The target is the SMC-Scp complex subunit ScpB.

Target sequence: MSTLEQHIEVIIFTADSPVTSDFISEMLSQIHGSTITPQQVEDHINNIRKRYDDSNAIFDIFPIAGGFQLLTKKVYDPVITHVQSNLNKKRLSPAALETLSIVVYRQPVTKAVIESIRGVNSDYALQKLLEKGLVKIIGRSDDAGRPLLYAAGNGFLEHFGLNDLNDLPKLKEFKAPEESIGTPILEEE

Starting minibinder sequence: MNRKEIDEMLLSLAELAFREESSSSSKNDERSIFLKDFLDNLYNYFESTQAPEFLEEMEKLREESRQ

Backbone model:
Amino acid sequence: MSTLEQHIEVIIFTADSPVTSDFISEMLSQIHGSTITPQQVEDHINNIRKRYDDSNAIFDIFPIAGGFQLLTKKVYDPVITHVQSNLNKKRLSPAALETLSIVVYRQPVTKAVIESIRGVNSDYALQKLLEKGLVKIIGRSDDAGRPLLYAAGNGFLEHFGLNDLNDLPKLKEFKAPEESIGTPILEEE
Amino acid sequence: MNRKEIDEMLLSLAELAFREESSSSSKNDERSIFLKDFLDNLYNYFESTQAPEFLEEMEKLREESRQ
Repeated sequence: MSTLEQHIEVIIFTADSPVTSDFISEMLSQIHGSTITPQQVEDHINNIRKRYDDSNAIFDIFPIAGGFQLLTKKVYDPVITHVQSNLNKKRLSPAALETLSIVVYRQPVTKAVIESIRGVNSDYALQKLLEKGLVKIIGRSDDAGRPLLYAAGNGFLEHFGLNDLNDLPKLKEFKAPEESIGTPILEEE
Repeated sequence: MNRKEIDEMLLSLAELAFREESSSSSKNDERSIFLKDFLDNLYNYFESTQAPEFLEEMEKLREESRQ
């Protein structure tokens, strides 16, 4: 394997998008101080692809959009899709987003108040928000059972660039056309 | 469940996120990444709850934060 072939492979490996044999030949002619032709580049790419075949590599160099790009083989798409789906589960769920908004604007609040507003259980959402530092426990209510009180966590203030909660925007009353006016249903007939 | 109240609170958090994103001078710090992810999460939320009017409000807030 030549130094030239390794340089071609590195350019393709590090690129964010397909690179043309013309671009590669131009860059390497500058580096090596001699003329390297696009055909020489393509010949080396074929050698690289054969090496990937011989070693059963999980990736290959594909001709795409008039250039070349290193990608995983399509046979592995189901594995990749499964992993990506599980990584997306680490985003804040709809339940966590709703719970965060309630805590931020209604603090100090108990879980019971959160669940009253949401209409559903919020245990898991609160756990996730506590883990991320977006919500914190600030004490217990004097109500029967002495339930925990929740407030915006230091992570919330830091991420949103707030010095204190007085900097929160006031709640905006959203008015959908007609429905915001509270127009009664007039056609009971 | 008070869906309208929750959605209004989420829009208010979106306003805060847009405002802070617009004032940030760094594209790749931890806060900038969090705010971008949070806003993307809210767009997905309003799509999944079939609330196109709140998506329109998101865009209005985005433009307002840039004044």

Changes in binding are judged by computer, so structures and outcomes alike are predictions rather than laboratory measurements.

Step 1 makes two substitutions in the binder, E to W at position 20 and F to V at position 38, and the pair is disfavored by the calculation. In helix 1, W20 keeps the glutamate's contact with target G161 but loses target F160. In helix 2, F38 spans target L92, L97 and F160, whereas the short valine reaches only L97. The binder also shifts, and its E15 loses a salt bridge to target K172. Poorer coverage of a hydrophobic patch is a plausible cause, though either substitution could be responsible. The starting design remains the incumbent, the best design so far and the basis for the next step.

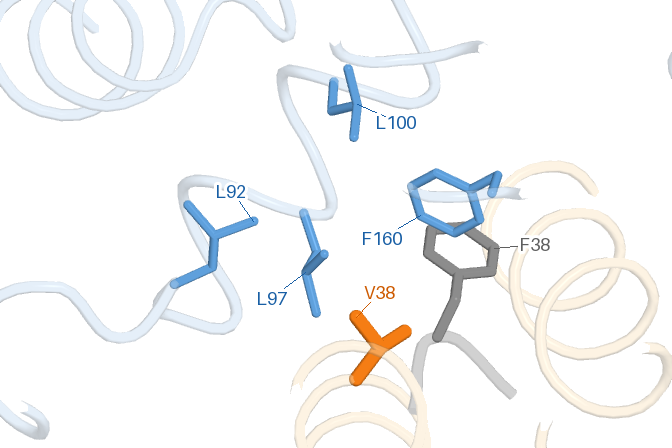
F to V at binder position 38, with the old side chain in gray, the new one in orange, and target L92, L97, L100 and F160 in blue. Throughout, dashed lines are the polar contacts of just the one model drawn; the discussion ignores those that don't recur across predictions.

Step 2 changes E to K at position 5, in helix 1, and is predicted to weaken binding. The glutamate forms a salt bridge with target R106, while the lysine only grazes target P184. Reversing the charge replaces an attractive pair with two positive side chains, which probably explains the loss. The incumbent keeps E5.

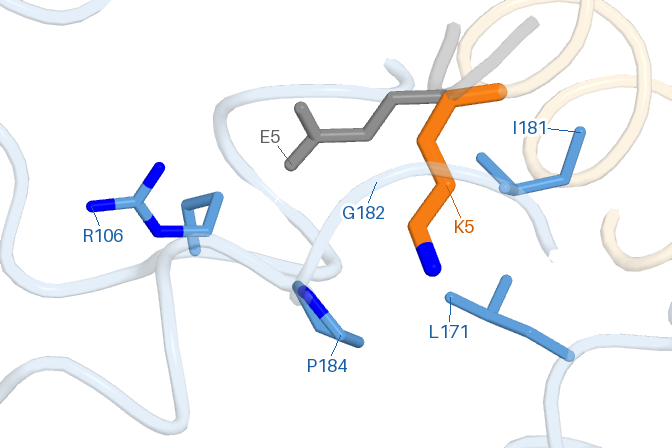
E to K at binder position 5, shown with target R106, L171 and P184.

Step 3, F to L at position 38, comes out far behind in the prediction. Leucine still touches target F160 but gives up target L92 and L97, and a new salt bridge from binder D37 to target R91 does not compensate. Because this substitution is made alone, it suggests that hydrophobic character is not enough here: the breadth of the phenyl ring seems necessary to reach all three residues.

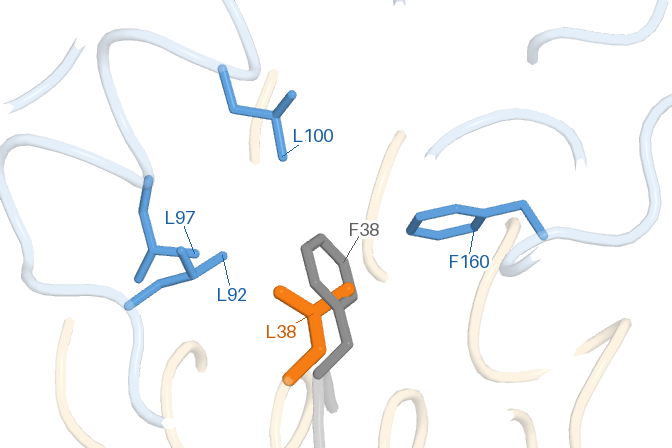
F to L at binder position 38, among target L92, L97, L100 and F160.

In step 4, R to A at position 19 leaves predicted binding about the same. The arginine, in helix 1, donates a hydrogen bond to the backbone of target D167, and alanine has no lasting contact. That bond appears to be worth little, perhaps because water can satisfy the same groups. A tie leaves the incumbent in place.

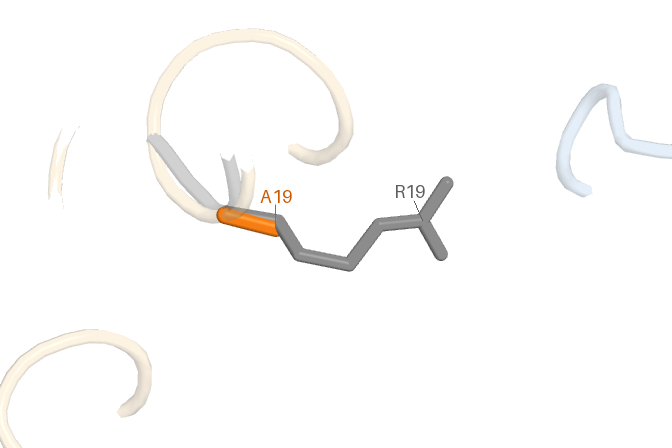
R to A at binder position 19, with the old binder superimposed on the new pose and no target residue near enough to draw.

Step 5 substitutes A to I at position 17, also in helix 1, and the variant is expected to be a much weaker binder. Both side chains rest against target F160. Elsewhere, binder F38 gains target L100 and binder E20 loses target G161. These small changes do not account for so large an effect, but one inference is that the branched isoleucine crowds a space suited to a methyl group.

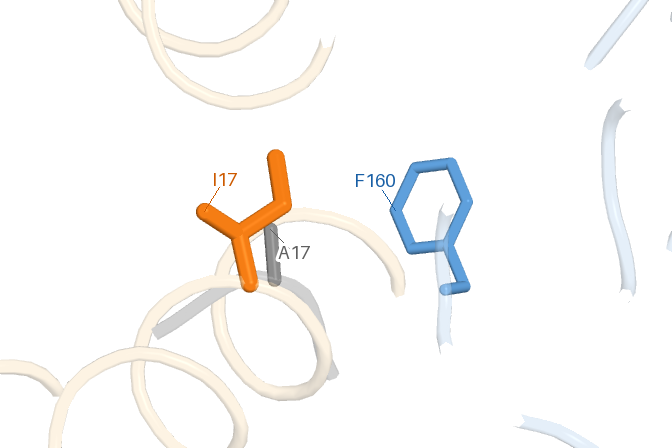
A to I at binder position 17, beside target F160.

With S to D at position 12, step 6 ranks worse than the incumbent. The aspartate, midway along helix 1, keeps the serine's contact with target Y105 and adds target F174. However, binder E5 loses its salt bridge to target R106, and binder K4 and E8 lose hydrogen bonds to the backbone of target F174. A carboxylate is costly to shield from water, and placing it beside aromatic rings may unsettle this stretch of the helix.

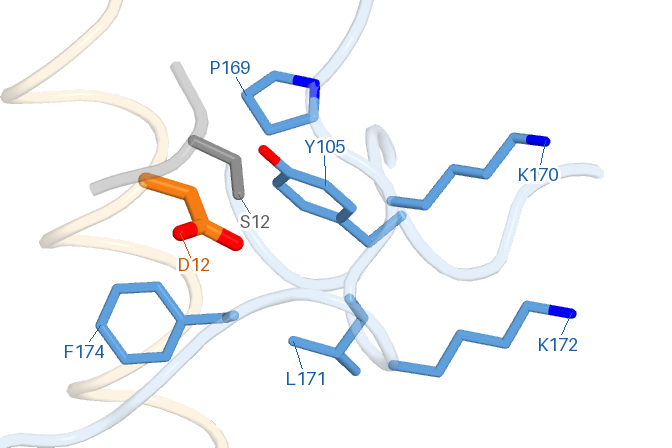
S to D at binder position 12, with target Y105, P169, L171 and F174.

Step 7 changes E to R at position 57, in helix 3, and is favored by the calculation. The glutamate lies against target F174, whereas the arginine has no persistent target partner. Binder F54 also leaves F174, and binder K4 and E8 lose their hydrogen bonds to its backbone. The contacts do not explain the gain, though they suggest that holding this target loop residue is dispensable. The design with R57 becomes the incumbent.

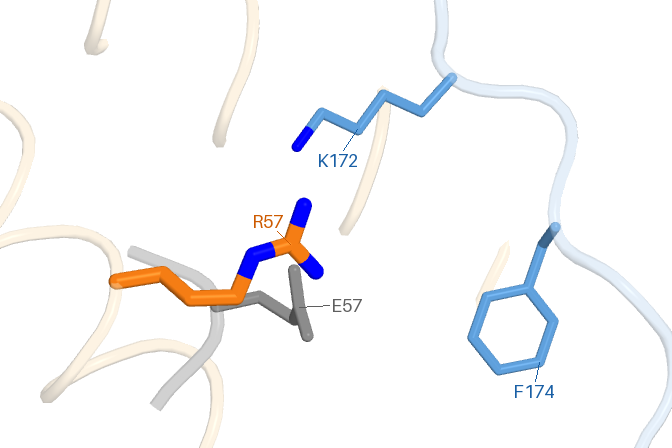
E to R at binder position 57, shown with target K172 and F174.

Step 8 combines E to I at position 8 with F to M at position 34, and is predicted to weaken binding greatly. In helix 1, isoleucine settles against target L171 and F174, which the glutamate only brushes. In helix 2, methionine retains target H159 and F160 but loses the ring's contact with target L134, and binder N41 loses a hydrogen bond to target R91. Trading a rigid ring for a flexible chain may be the costly part, but the pair does not isolate it.

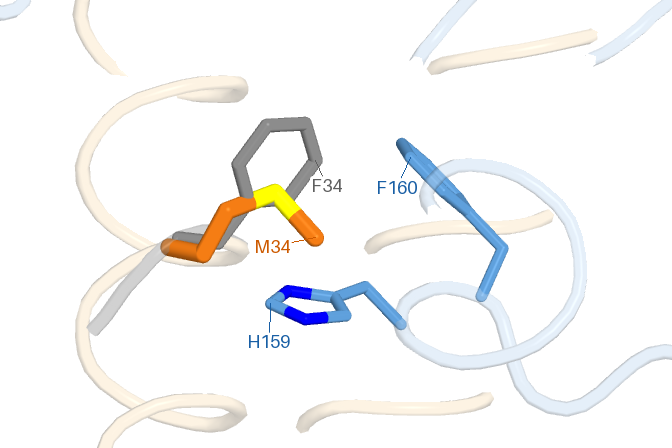
F to M at binder position 34, beside target H159 and F160, with the old binder superimposed on the new pose.

In step 9, I to Y at position 6 and F to H at position 38 together rank far worse. In the incumbent, I6 of helix 1 fits among target E98, I102, I117 and R118, and F38 covers its hydrophobic patch. The variant cannot be placed reliably on the target, so its contacts are unknown. Tyrosine may be too bulky for the first site, or histidine too polar for the second.

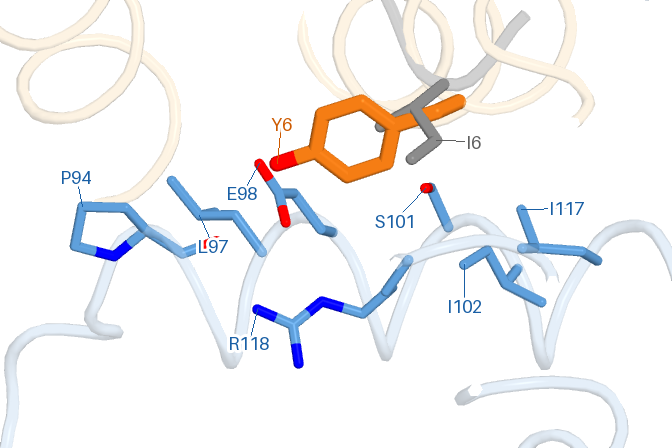
I to Y at binder position 6, with the variant overlaid on the incumbent's pose near target E98, I102, I117 and R118.

Step 10 pairs E to Y at position 20 with E to R at position 53, and comes out behind in the prediction. Tyrosine gives up the contacts that binder E20 makes with target F160 and G161, while position 53, in helix 3, has no stable contact before or after. Position 20 is thus the likelier cause. Both aromatic replacements there belong to disfavored designs, although neither is tested alone.

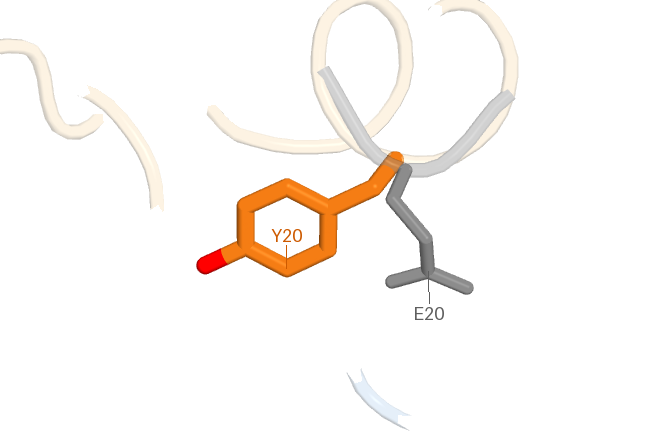
E to Y at binder position 20, with the old binder overlaid on the new pose and no target residue within drawing range.

Step 11 introduces R to K at position 31 and N to D at position 41, both in helix 2, and is predicted to strengthen binding. Lysine touches target H159 just as arginine does. Aspartate turns the asparagine's hydrogen bond with target R91 into a salt bridge and adds a hydrogen bond to the backbone of target L92. Binder D37 now also meets R91, while binder I6 loses target I102 and R118. The new charge pair is the most plausible source of the gain, but the substitutions are not separated. Both join R57 in the new incumbent.

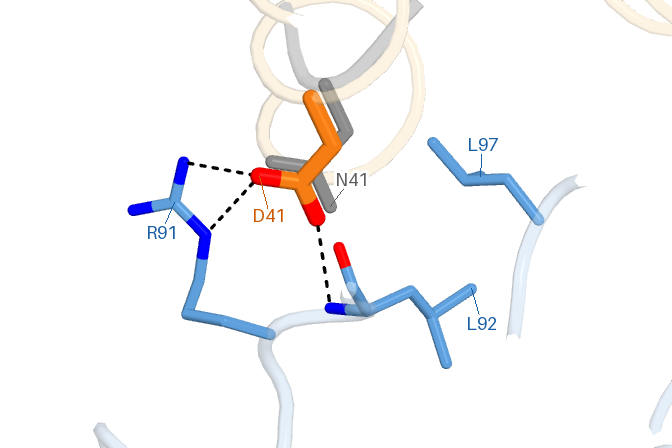
N to D at binder position 41, with target R91, L92 and L97.

Step 12, E to R at position 8 with D to E at position 40, ranks about level with the incumbent. Arginine reaches target F174 and K175, where the glutamate only skims target L171. In helix 2, either acid at position 40 forms a salt bridge with target R91. The added loop contacts bring no evident benefit, and neither substitution is kept.

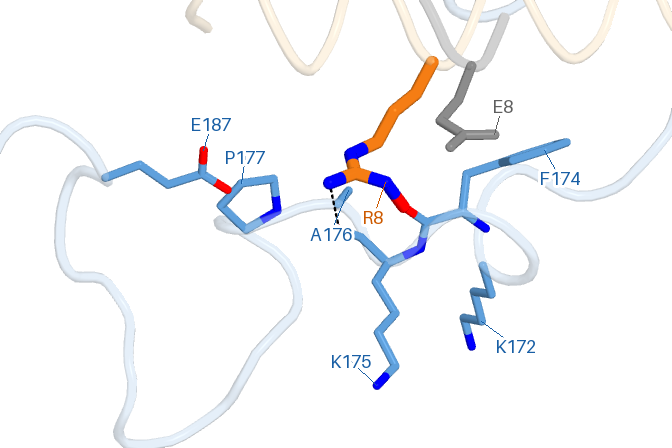
E to R at binder position 8, shown with target K172, F174 and K175.

Step 13 makes the substitutions E to K at position 8 and D to F at position 37, and the calculation shows no clear preference. Lysine forms a salt bridge with target E173 and touches target F174. Phenylalanine, in helix 2, extends the aspartate's contact with target R91 to L87 and K90. The interface grows without a predicted gain, which suggests that contacts around its rim add little. The incumbent stands.

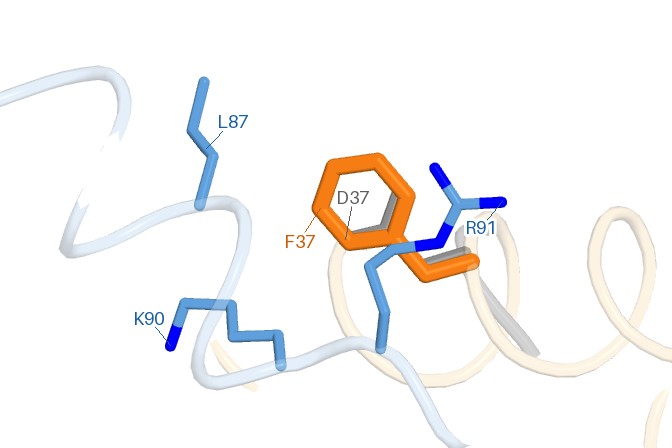
D to F at binder position 37, beside target L87, K90 and R91.

In step 14, I to L at position 6 and L to Q at position 13 are strongly disfavored by the calculation. Position 6 keeps target E98 and exchanges target I117 for I102. Binder L13 nestles among target S101, Y105 and F156, but glutamine retains only S101, and the neighboring binder S12 also loses Y105. A polar amide is probably a poor match for these aromatic rings, although the change at position 6 may contribute.

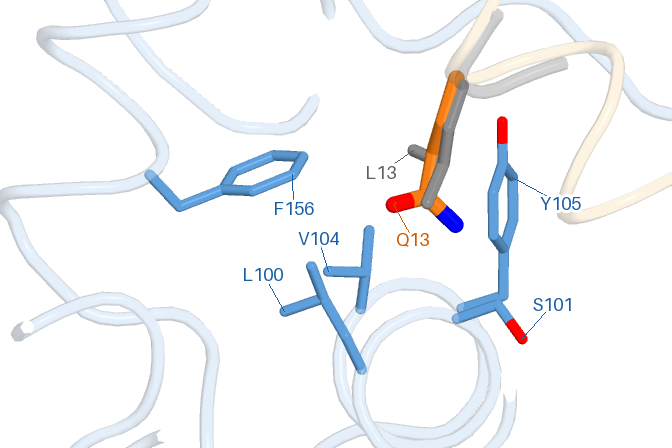
L to Q at binder position 13, among target L100, S101, V104, Y105 and F156.

Step 15 changes K to V at position 4 and D to E at position 40, leaving predicted binding essentially unchanged. Neither residue at position 4, near the start of helix 1, holds a target contact. The salt bridge from position 40 to target R91 again survives the longer side chain, so this site appears tolerant of either acid. The substitutions are not carried forward.

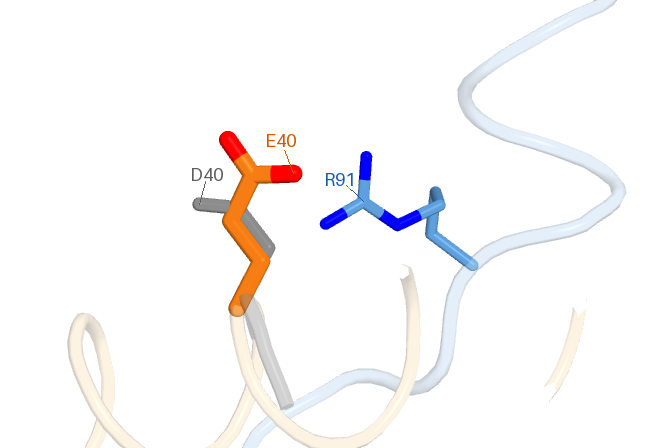
D to E at binder position 40, beside target R91.

With M to L at position 9 and P to Y at position 52, the step 16 variant is expected to bind about as well as the incumbent. Leucine, in helix 1, preserves the methionine's contacts with target S101, I102, Y105 and L171, suggesting that a nonpolar side chain of similar size can serve. Position 52, in helix 3, does not engage the target in either form. The incumbent is retained.

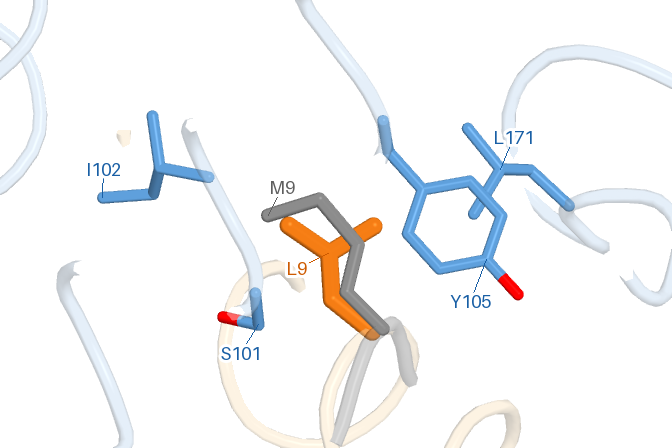
M to L at binder position 9, with target S101, I102, Y105 and L171.

Step 17, F to Y at position 54, comes out even in the prediction. Neither ring at this helix 3 position makes a sustained target contact, so the added hydroxyl probably has little to act on. Binder I6 regains target I102 without altering the outcome.

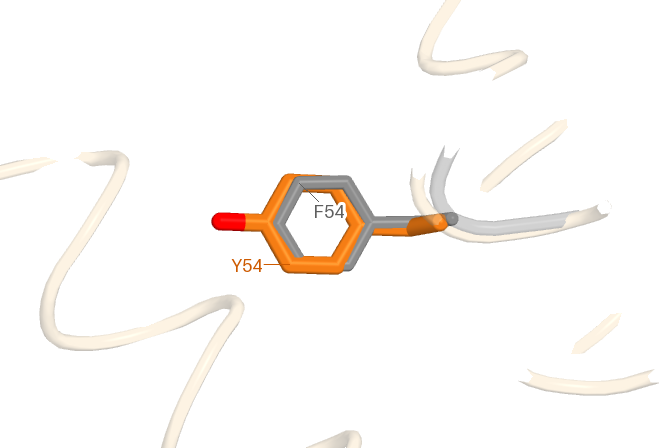
F to Y at binder position 54, with no target residue close enough to show.

The best design overall is the incumbent from step 11, which is expected to be a stronger binder than the start and has a confidently predicted interface. It carries R to K at position 31, N to D at position 41 and E to R at position 57.

Final sequence: MNRKEIDEMLLSLAELAFREESSSSSKNDEKSIFLKDFLDDLYNYFESTQAPEFLERMEKLREESRQ

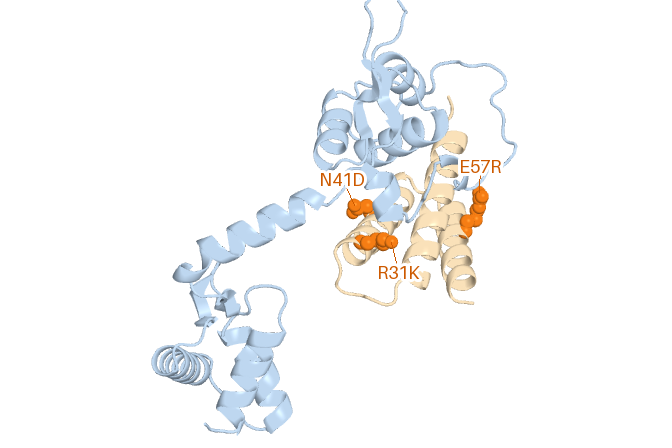
The final complex, with the target in pale blue, the binder in pale orange and the side chains that differ from the start as orange spheres.

Against ScpB, the predictions favor a closely fitted hydrophobic face built from binder helices 1 and 2. Binder M9, L10 and L13 cover the target helix around S101 and Y105, and binder L42 and Y45 meet target L97. Binder L16, A17, F34, L35 and F38 surround target F160. Single substitutions support phenylalanine at position 38, a small residue at 17 and serine over aspartate at 12. Paired substitutions argue less directly for keeping L13, E20 and F34, while position 9 accepts methionine or leucine.

At the edges, the predictions favor acids facing target arginines: binder E5 opposite R106, and binder D41, with either acid at position 40, opposite R91. They also prefer arginine to glutamate at binder position 57, for reasons the contacts leave open, and show no reward for extra contact around target F174. The changes to avoid in the binder are shrinking position 38, crowding position 17, reversing the charge at position 5 and, probably, placing more polar side chains against target Y105 and F156.